# A nanobody against a Phyllobacteriaceae response regulator

The starting design was a 123-residue nanobody that had no well-defined placement on its target, a response regulator from Phyllobacteriaceae. All structures and effects on binding described here were computed, and none was measured.

Target sequence, possibly a single domain of the protein: MLDGLRILILEDEFLIAMDVEQLCRDHGAGEVVILKSLDEAGSDPDRFRVFDVAVIDVMLSGASTFDFAKGLRGLGVPFVFATGYSDFEHLSREFPTVRVVGKPYSGSLLVEALLHAVKQAAGDPMAG

Starting nanobody: EVQLVESGGGLVQAGGSLRLSCAASGFTSSRYIEGWYRQAPGKQRVVVASITDRGKIYYSNSVKGRFTISRDNAKNTVYLQMNSLKPEDTAVYYCAKLDYAAGTSALDYYKYWGQGTQVTVSS

Numbering runs sequentially along each chain and follows no antibody convention. Residues belong to the nanobody unless marked as the target's. Each variant was compared with the reference, the best design up to that point.

## 1. Asp53Tyr + Tyr58Asp + Leu107Val + Lys111Arg

An acid and an aromatic residue traded places in CDR2, while CDR3 received a shorter aliphatic side chain and a different base. None of the original residues had assignable partners. The calculation disfavored the variant, whose placement was also uncertain, so no single replacement could be blamed.

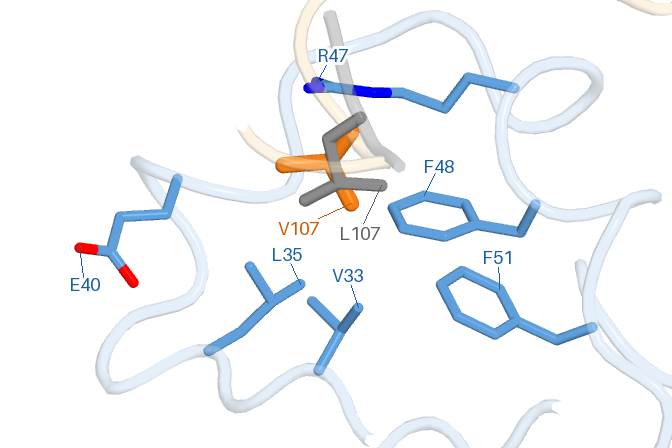
Leu107Val with target Val33, Leu35, Phe48 and Phe51; in close-ups the old side chain is gray, the new one orange and the target's residues blue. These views use one predicted model apiece and draw its polar contacts as dashes; some don't hold up in repeat predictions, and the text doesn't count them.

## 2. Arg54Glu

This replacement reversed the charge of a CDR2 arginine whose contacts were undefined. It was disfavored. A positive charge may have suited the position better, but no reliable geometry showed why.

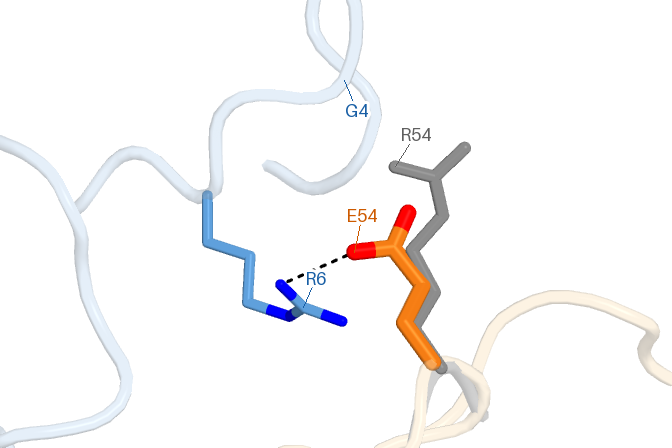
Arg54Glu with target Gly4 and Arg6, the old binder superimposed on the new pose.

## 3. Thr52Ile + Tyr100Leu + Ser105Glu + Tyr109Thr

Thr52 in CDR2 became nonpolar, and CDR3 gave up two aromatic rings and acquired an acid, all at positions without established contacts. The calculation favored the starting design. The variant found no settled position either, leaving the result unexplained.

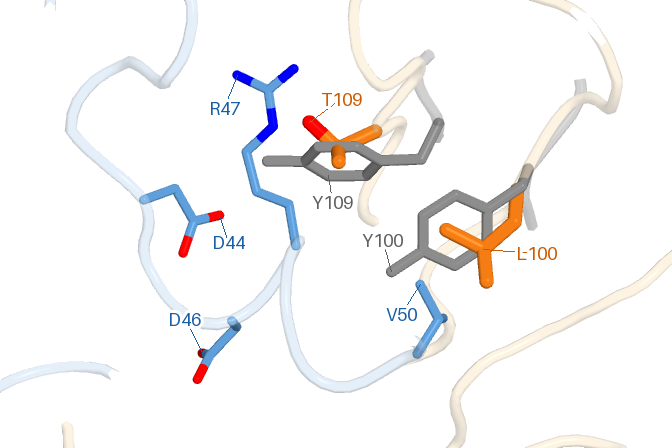
Tyr100Leu and Tyr109Thr with target Asp44, Asp46, Arg47 and Val50.

## 4. Ser50Gly + Tyr109Phe

Ser50 in CDR2 and Tyr109 in CDR3, neither with a known partner, each lost a hydroxyl group. The pair was disfavored. Glycine also loosens the backbone, but without a dependable complex, flexibility could not be distinguished from lost hydrogen bonding as a cause.

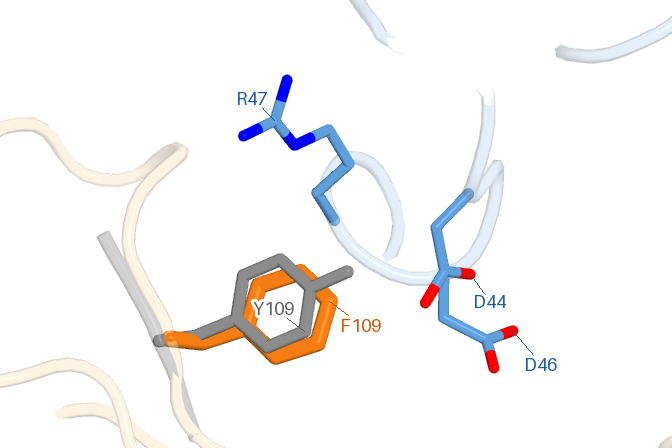
Tyr109Phe with target Asp44, Asp46 and Arg47.

## 5. Arg54Ser + Tyr109Asp

Two large side chains with unresolved contacts, in CDR2 and CDR3, gave way to small ones, making the net charge more negative. The calculation disfavored the combination and supplied no trustworthy placement to account for it.

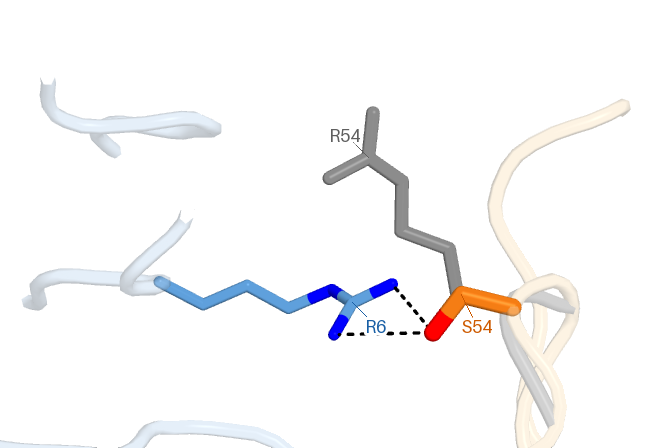
Arg54Ser with target Arg6, the old binder superimposed on the new pose.

## 6. Ile33Lys

A flexible cation replaced hydrophobic Ile33 in CDR1, whose partners were unknown. This variant was disfavored as well. The position may tolerate charge poorly, although the docking remained too uncertain to confirm it.

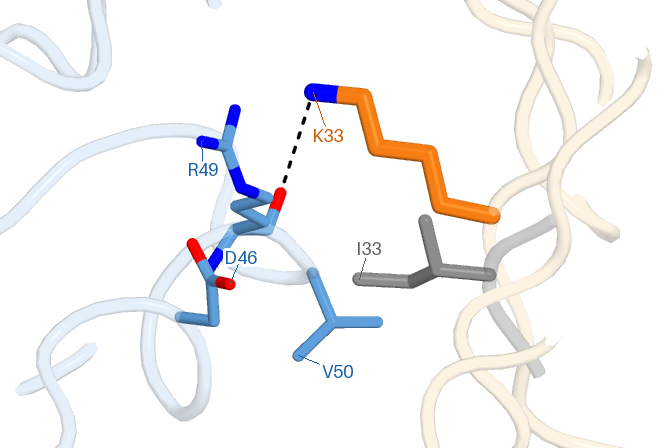
Ile33Lys with target Asp46, Arg49 and Val50.

## 7. Tyr58Leu + Tyr109Glu

Tyrosines in CDR2 and CDR3, both without defined contacts, became aliphatic and acidic respectively. The calculation was essentially indifferent. No clear binding mode emerged, and the starting design remained the reference.

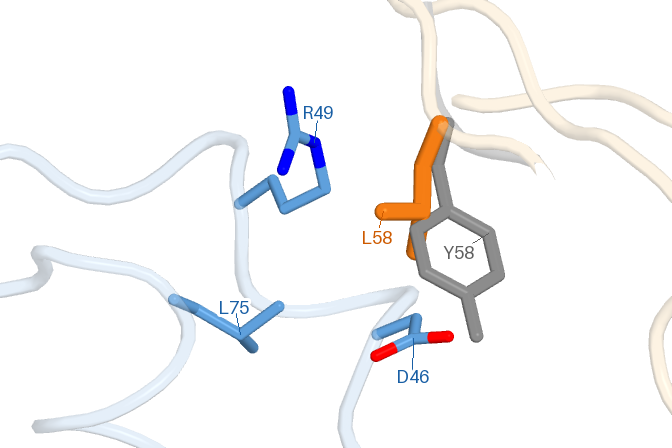
Tyr58Leu with target Asp46, Arg49 and Leu75, the old binder superimposed on the new pose.

## 8. Arg31Phe

Arg31 in CDR1, which had no assignable partner, was exchanged for a neutral aromatic residue. The modelled interface improved, and the variant became the reference.

The nanobody now adopted a definite position, with Phe31 lying against target Arg6, Glu31 and Val50. A phenyl ring can cover both a valine and the hydrocarbon stems of charged side chains, whereas the original arginine may have been repelled by target Arg6. Either effect could have helped to settle the complex.

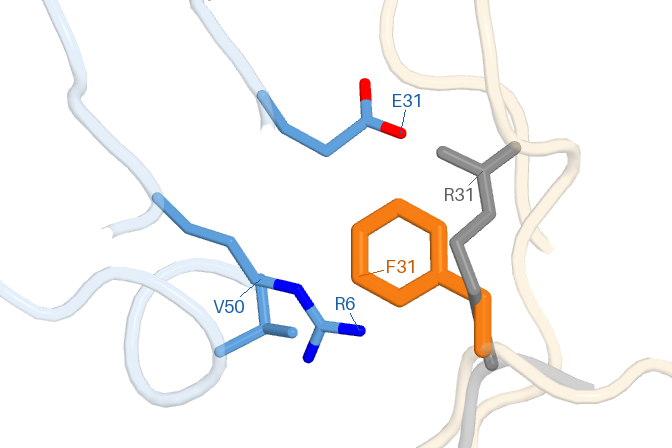
Arg31Phe with target Arg6, Glu31 and Val50.

## 9. Ser105Thr + Tyr109Asp

Both replacements lay in CDR3. Ser105 had only grazed the target strand from Val32 to Ile34, while Tyr109 had rested against target Asp44 and Arg47, hydrogen-bonding to the former. The calculation favored the pair, and both were carried forward.

Thr105 contacted target Glu21 and formed a main-chain hydrogen bond with the backbone of target Ile34. Asp109 made a salt bridge with target Arg47. Elsewhere, Val47 gained packing against target Asp46 and Leu107 against target Leu35, while Ile33 lost its packing with target Val50 and Tyr100 with target Arg47.

Threonine's preference for extended backbone may have encouraged pairing with the strand, and aspartate complemented the arginine's charge. Their contributions were not separated. Tyr109Asp had also appeared in disfavored variant 5, so it did not guarantee a gain.

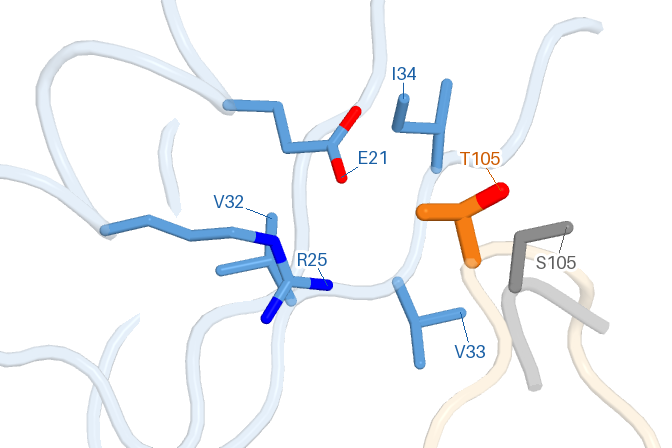
Ser105Thr with target Glu21, Arg25, Val32, Val33 and Ile34.

## 10. Phe31Gln + Arg54Ile

This variant made position 31 polar and position 54 hydrophobic. Phe31 had covered target Arg6, Glu31 and Val50. Arg54 had formed a salt bridge with target Asp52 and a hydrogen bond to the backbone of target Gly4, while lying against the like-charged target Arg6.

The modelled interface deteriorated sharply, and the nanobody lost its defined placement. Glutamine lacks the ring's nonpolar face, and isoleucine can make neither of the arginine's polar interactions. Variants 2 and 8 suggested that both losses could have mattered.

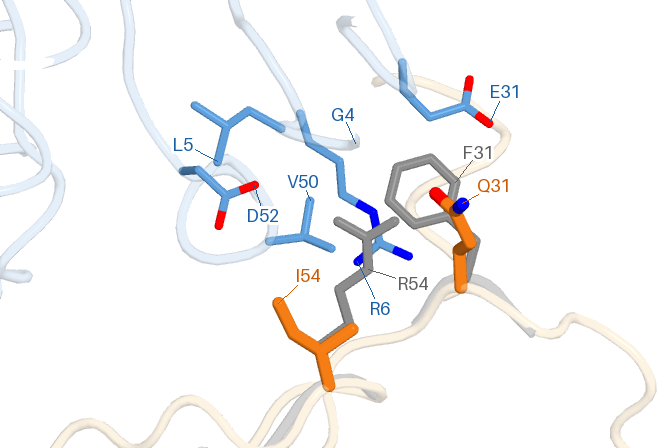
Arg54Ile and Phe31Gln with target Gly4, Arg6, Glu31, Val50 and Asp52, the variant superimposed on the earlier pose.

## 11. Lys56Arg + Leu98Ile + Ala102Thr + Thr104Ser

In CDR2, the backbone of Lys56 had hydrogen-bonded to target Arg49. In CDR3, Leu98 had leaned on target Arg47, Ala102 had brushed target Glu31, and Thr104 had skimmed target Glu31 to Val33. With all four replaced, the modelled interface improved, giving a new reference.

Arg56 formed hydrogen bonds to the backbone of target Arg49, Val50 and Phe51, together with a salt bridge to target Asp52. The CDR3 contacts were unchanged. Guanidinium can engage several acceptors at once, which offers a plausible explanation, although Lys56Arg was not tested alone.

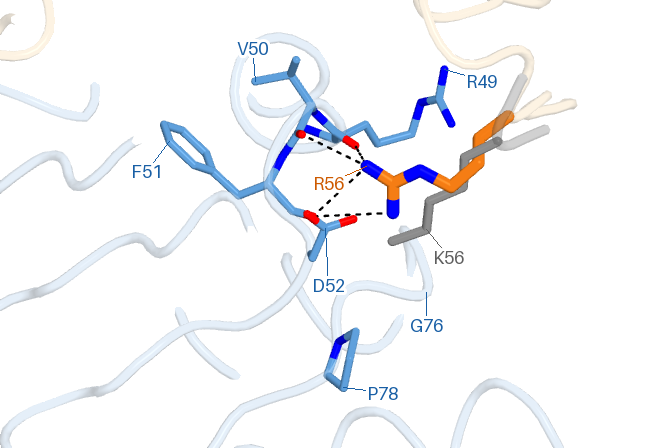
Lys56Arg with target Arg49, Val50, Phe51 and Asp52.

## 12. Leu107Val

Leu107 in CDR3 had nestled among target Val33, Leu35, Arg47, Phe48 and Phe51. Shortening it to valine was strongly disfavored, and no reliable placement survived. Valine is also hydrophobic, but it branches closer to the backbone and probably could not reach far enough into this largely nonpolar patch. The same replacement had been part of disfavored variant 1.

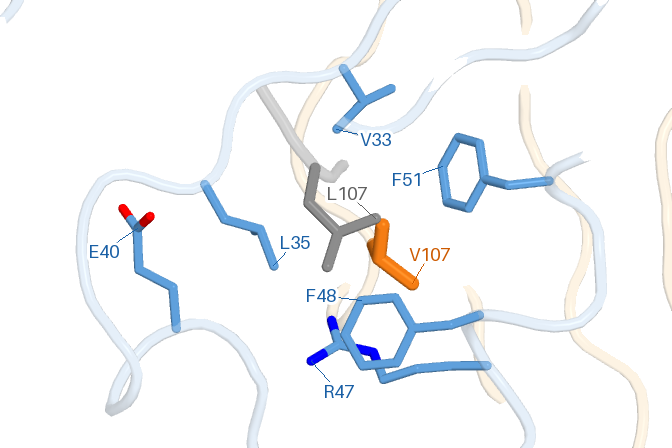
Leu107Val with target Val33, Leu35, Arg47, Phe48 and Phe51, the variant superimposed on the earlier pose.

## 13. Ser50Lys

Lysine replaced a small CDR2 residue that had hydrogen-bonded to target Arg49. The modelled interface deteriorated severely, and the complex became ill-defined. A long cation beside that arginine probably introduced crowding and repulsion, beyond simply removing a hydrogen bond.

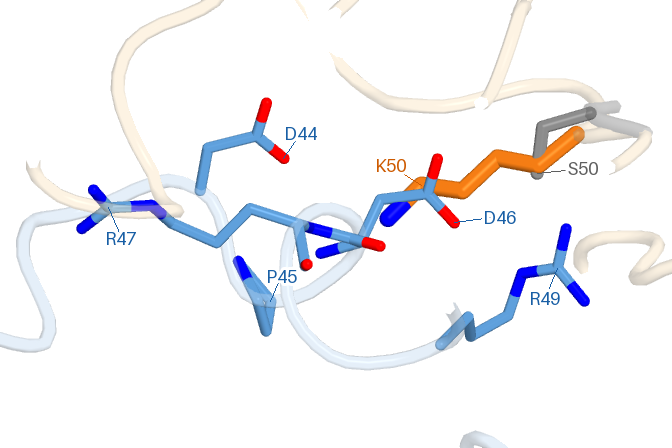
Ser50Lys with target Asp46, Arg47 and Arg49, the variant superimposed on the earlier pose.

## 14. Ile33Val + Ala106Thr

Ile33 in CDR1, which had lain against target Arg49, was shortened, and Ala106 in CDR3, at the fringe of target Val33, was enlarged. The calculation favored this variant, and it became the reference.

The nanobody's Val33 contacted target Arg49 and Val50, while Thr106 only brushed target Val33 and Ile34. Ile98 shifted its packing from target Arg47 to target Asp46, and Ser50 lost its hydrogen bond to target Arg49, so that bond appeared dispensable. The smaller valine may have let the surfaces settle differently, but the gain could not be assigned to either replacement.

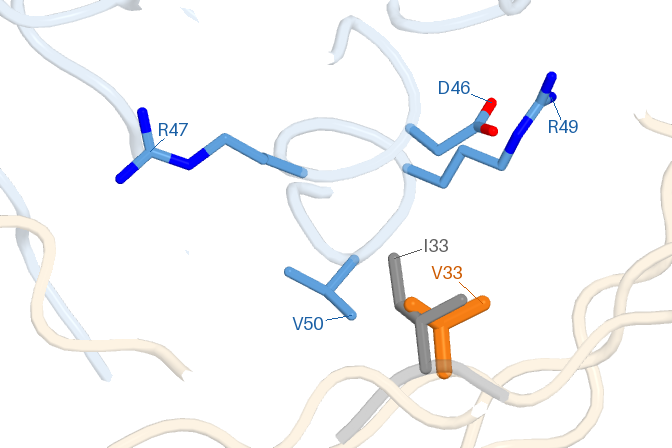
Ile33Val with target Asp46, Arg47, Arg49 and Val50.

## 15. Thr105Ser + Asp109Tyr

These replacements restored two original CDR3 residues. Thr105 had paired its backbone with that of target Ile34, and Asp109 had formed a salt bridge with target Arg47. The reversion was heavily disfavored.

Ser105 made only glancing contact with the strand, and Tyr109 returned to target Asp44 and Arg47 with a hydrogen bond to the aspartate but no salt bridge. The disturbance spread: Tyr58 moved from target Arg49 to target Gly74 and Leu75, Val47 met target Arg49, Thr52 left target Val50, and Tyr100 lost its hydrogen bond to the backbone of target Arg47. Together with variant 9, this suggested that the Thr105 and Asp109 combination helped to align the wider interface.

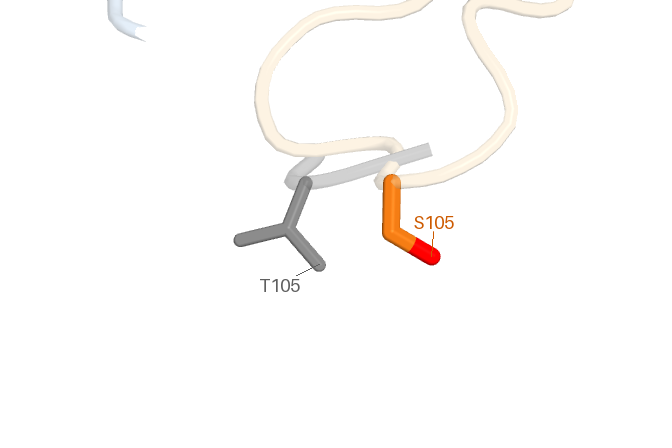
Thr105Ser, the old binder superimposed on the new pose, with no target residue near enough to draw.

## 16. Tyr59Asn

Tyr59 in CDR2, which had made marginal contact with the target's terminal Gly128, became a smaller amide. The modelled interface was about as good as before, and the reference was retained. Asn59 had no persistent partner, consistent with a peripheral position.

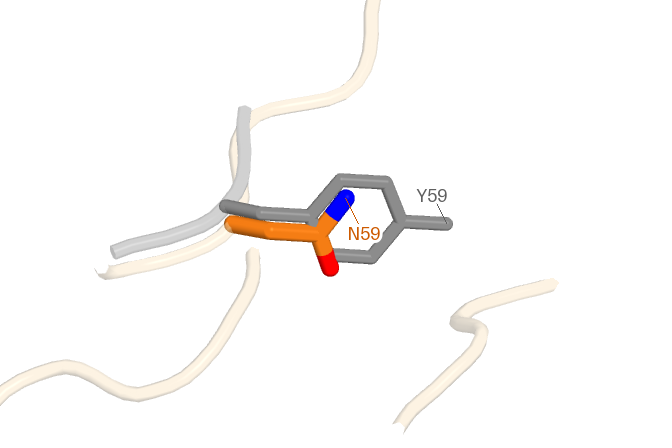
Tyr59Asn, with no target residue near enough to draw.

## The resulting design and the target's preferences

The best design was variant 14, carrying Arg31Phe + Ile33Val + Lys56Arg + Leu98Ile + Ala102Thr + Thr104Ser + Ser105Thr + Ala106Thr + Tyr109Asp. The calculation favored it over the start by a wide margin and placed it on the target with confidence.

Its sequence: EVQLVESGGGLVQAGGSLRLSCAASGFTSSFYVEGWYRQAPGKQRVVVASITDRGRIYYSNSVKGRFTISRDNAKNTVYLQMNSLKPEDTAVYYCAKIDYATGSTTLDDYKYWGQGTQVTVSS

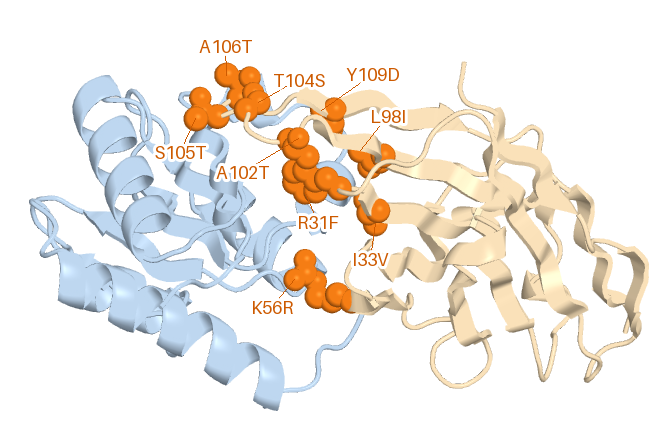
The whole final complex, with the target pale blue, the nanobody pale orange and side chains that differ from the start as orange spheres.

The predictions favored nonpolar side chains of particular shapes: an aromatic ring at 31 against target Arg6, Glu31 and Val50, and leucine at 107 in the patch around target Phe48 and Phe51. These had the clearest support, from single replacements. A compact hydrophobe at 33 was favored in combination with Thr106.

Around them, the favored design matched the target's charges and exposed backbone. Arg54 and Arg56 engaged target Asp52 and the target's main chain, Asp109 paired with target Arg47, and Thr105 lay along the strand at target Ile34. Unchanged residues also took part: Asp53 paired with target Arg6, Lys111 with target Asp44, and framework Tyr37 hydrogen-bonded to target Asp46, though none was tested alone.

The predictions argued against shortening Leu107, placing lysine at 33 or 50, removing the positive charge at 54, or reverting 105 and 109 together.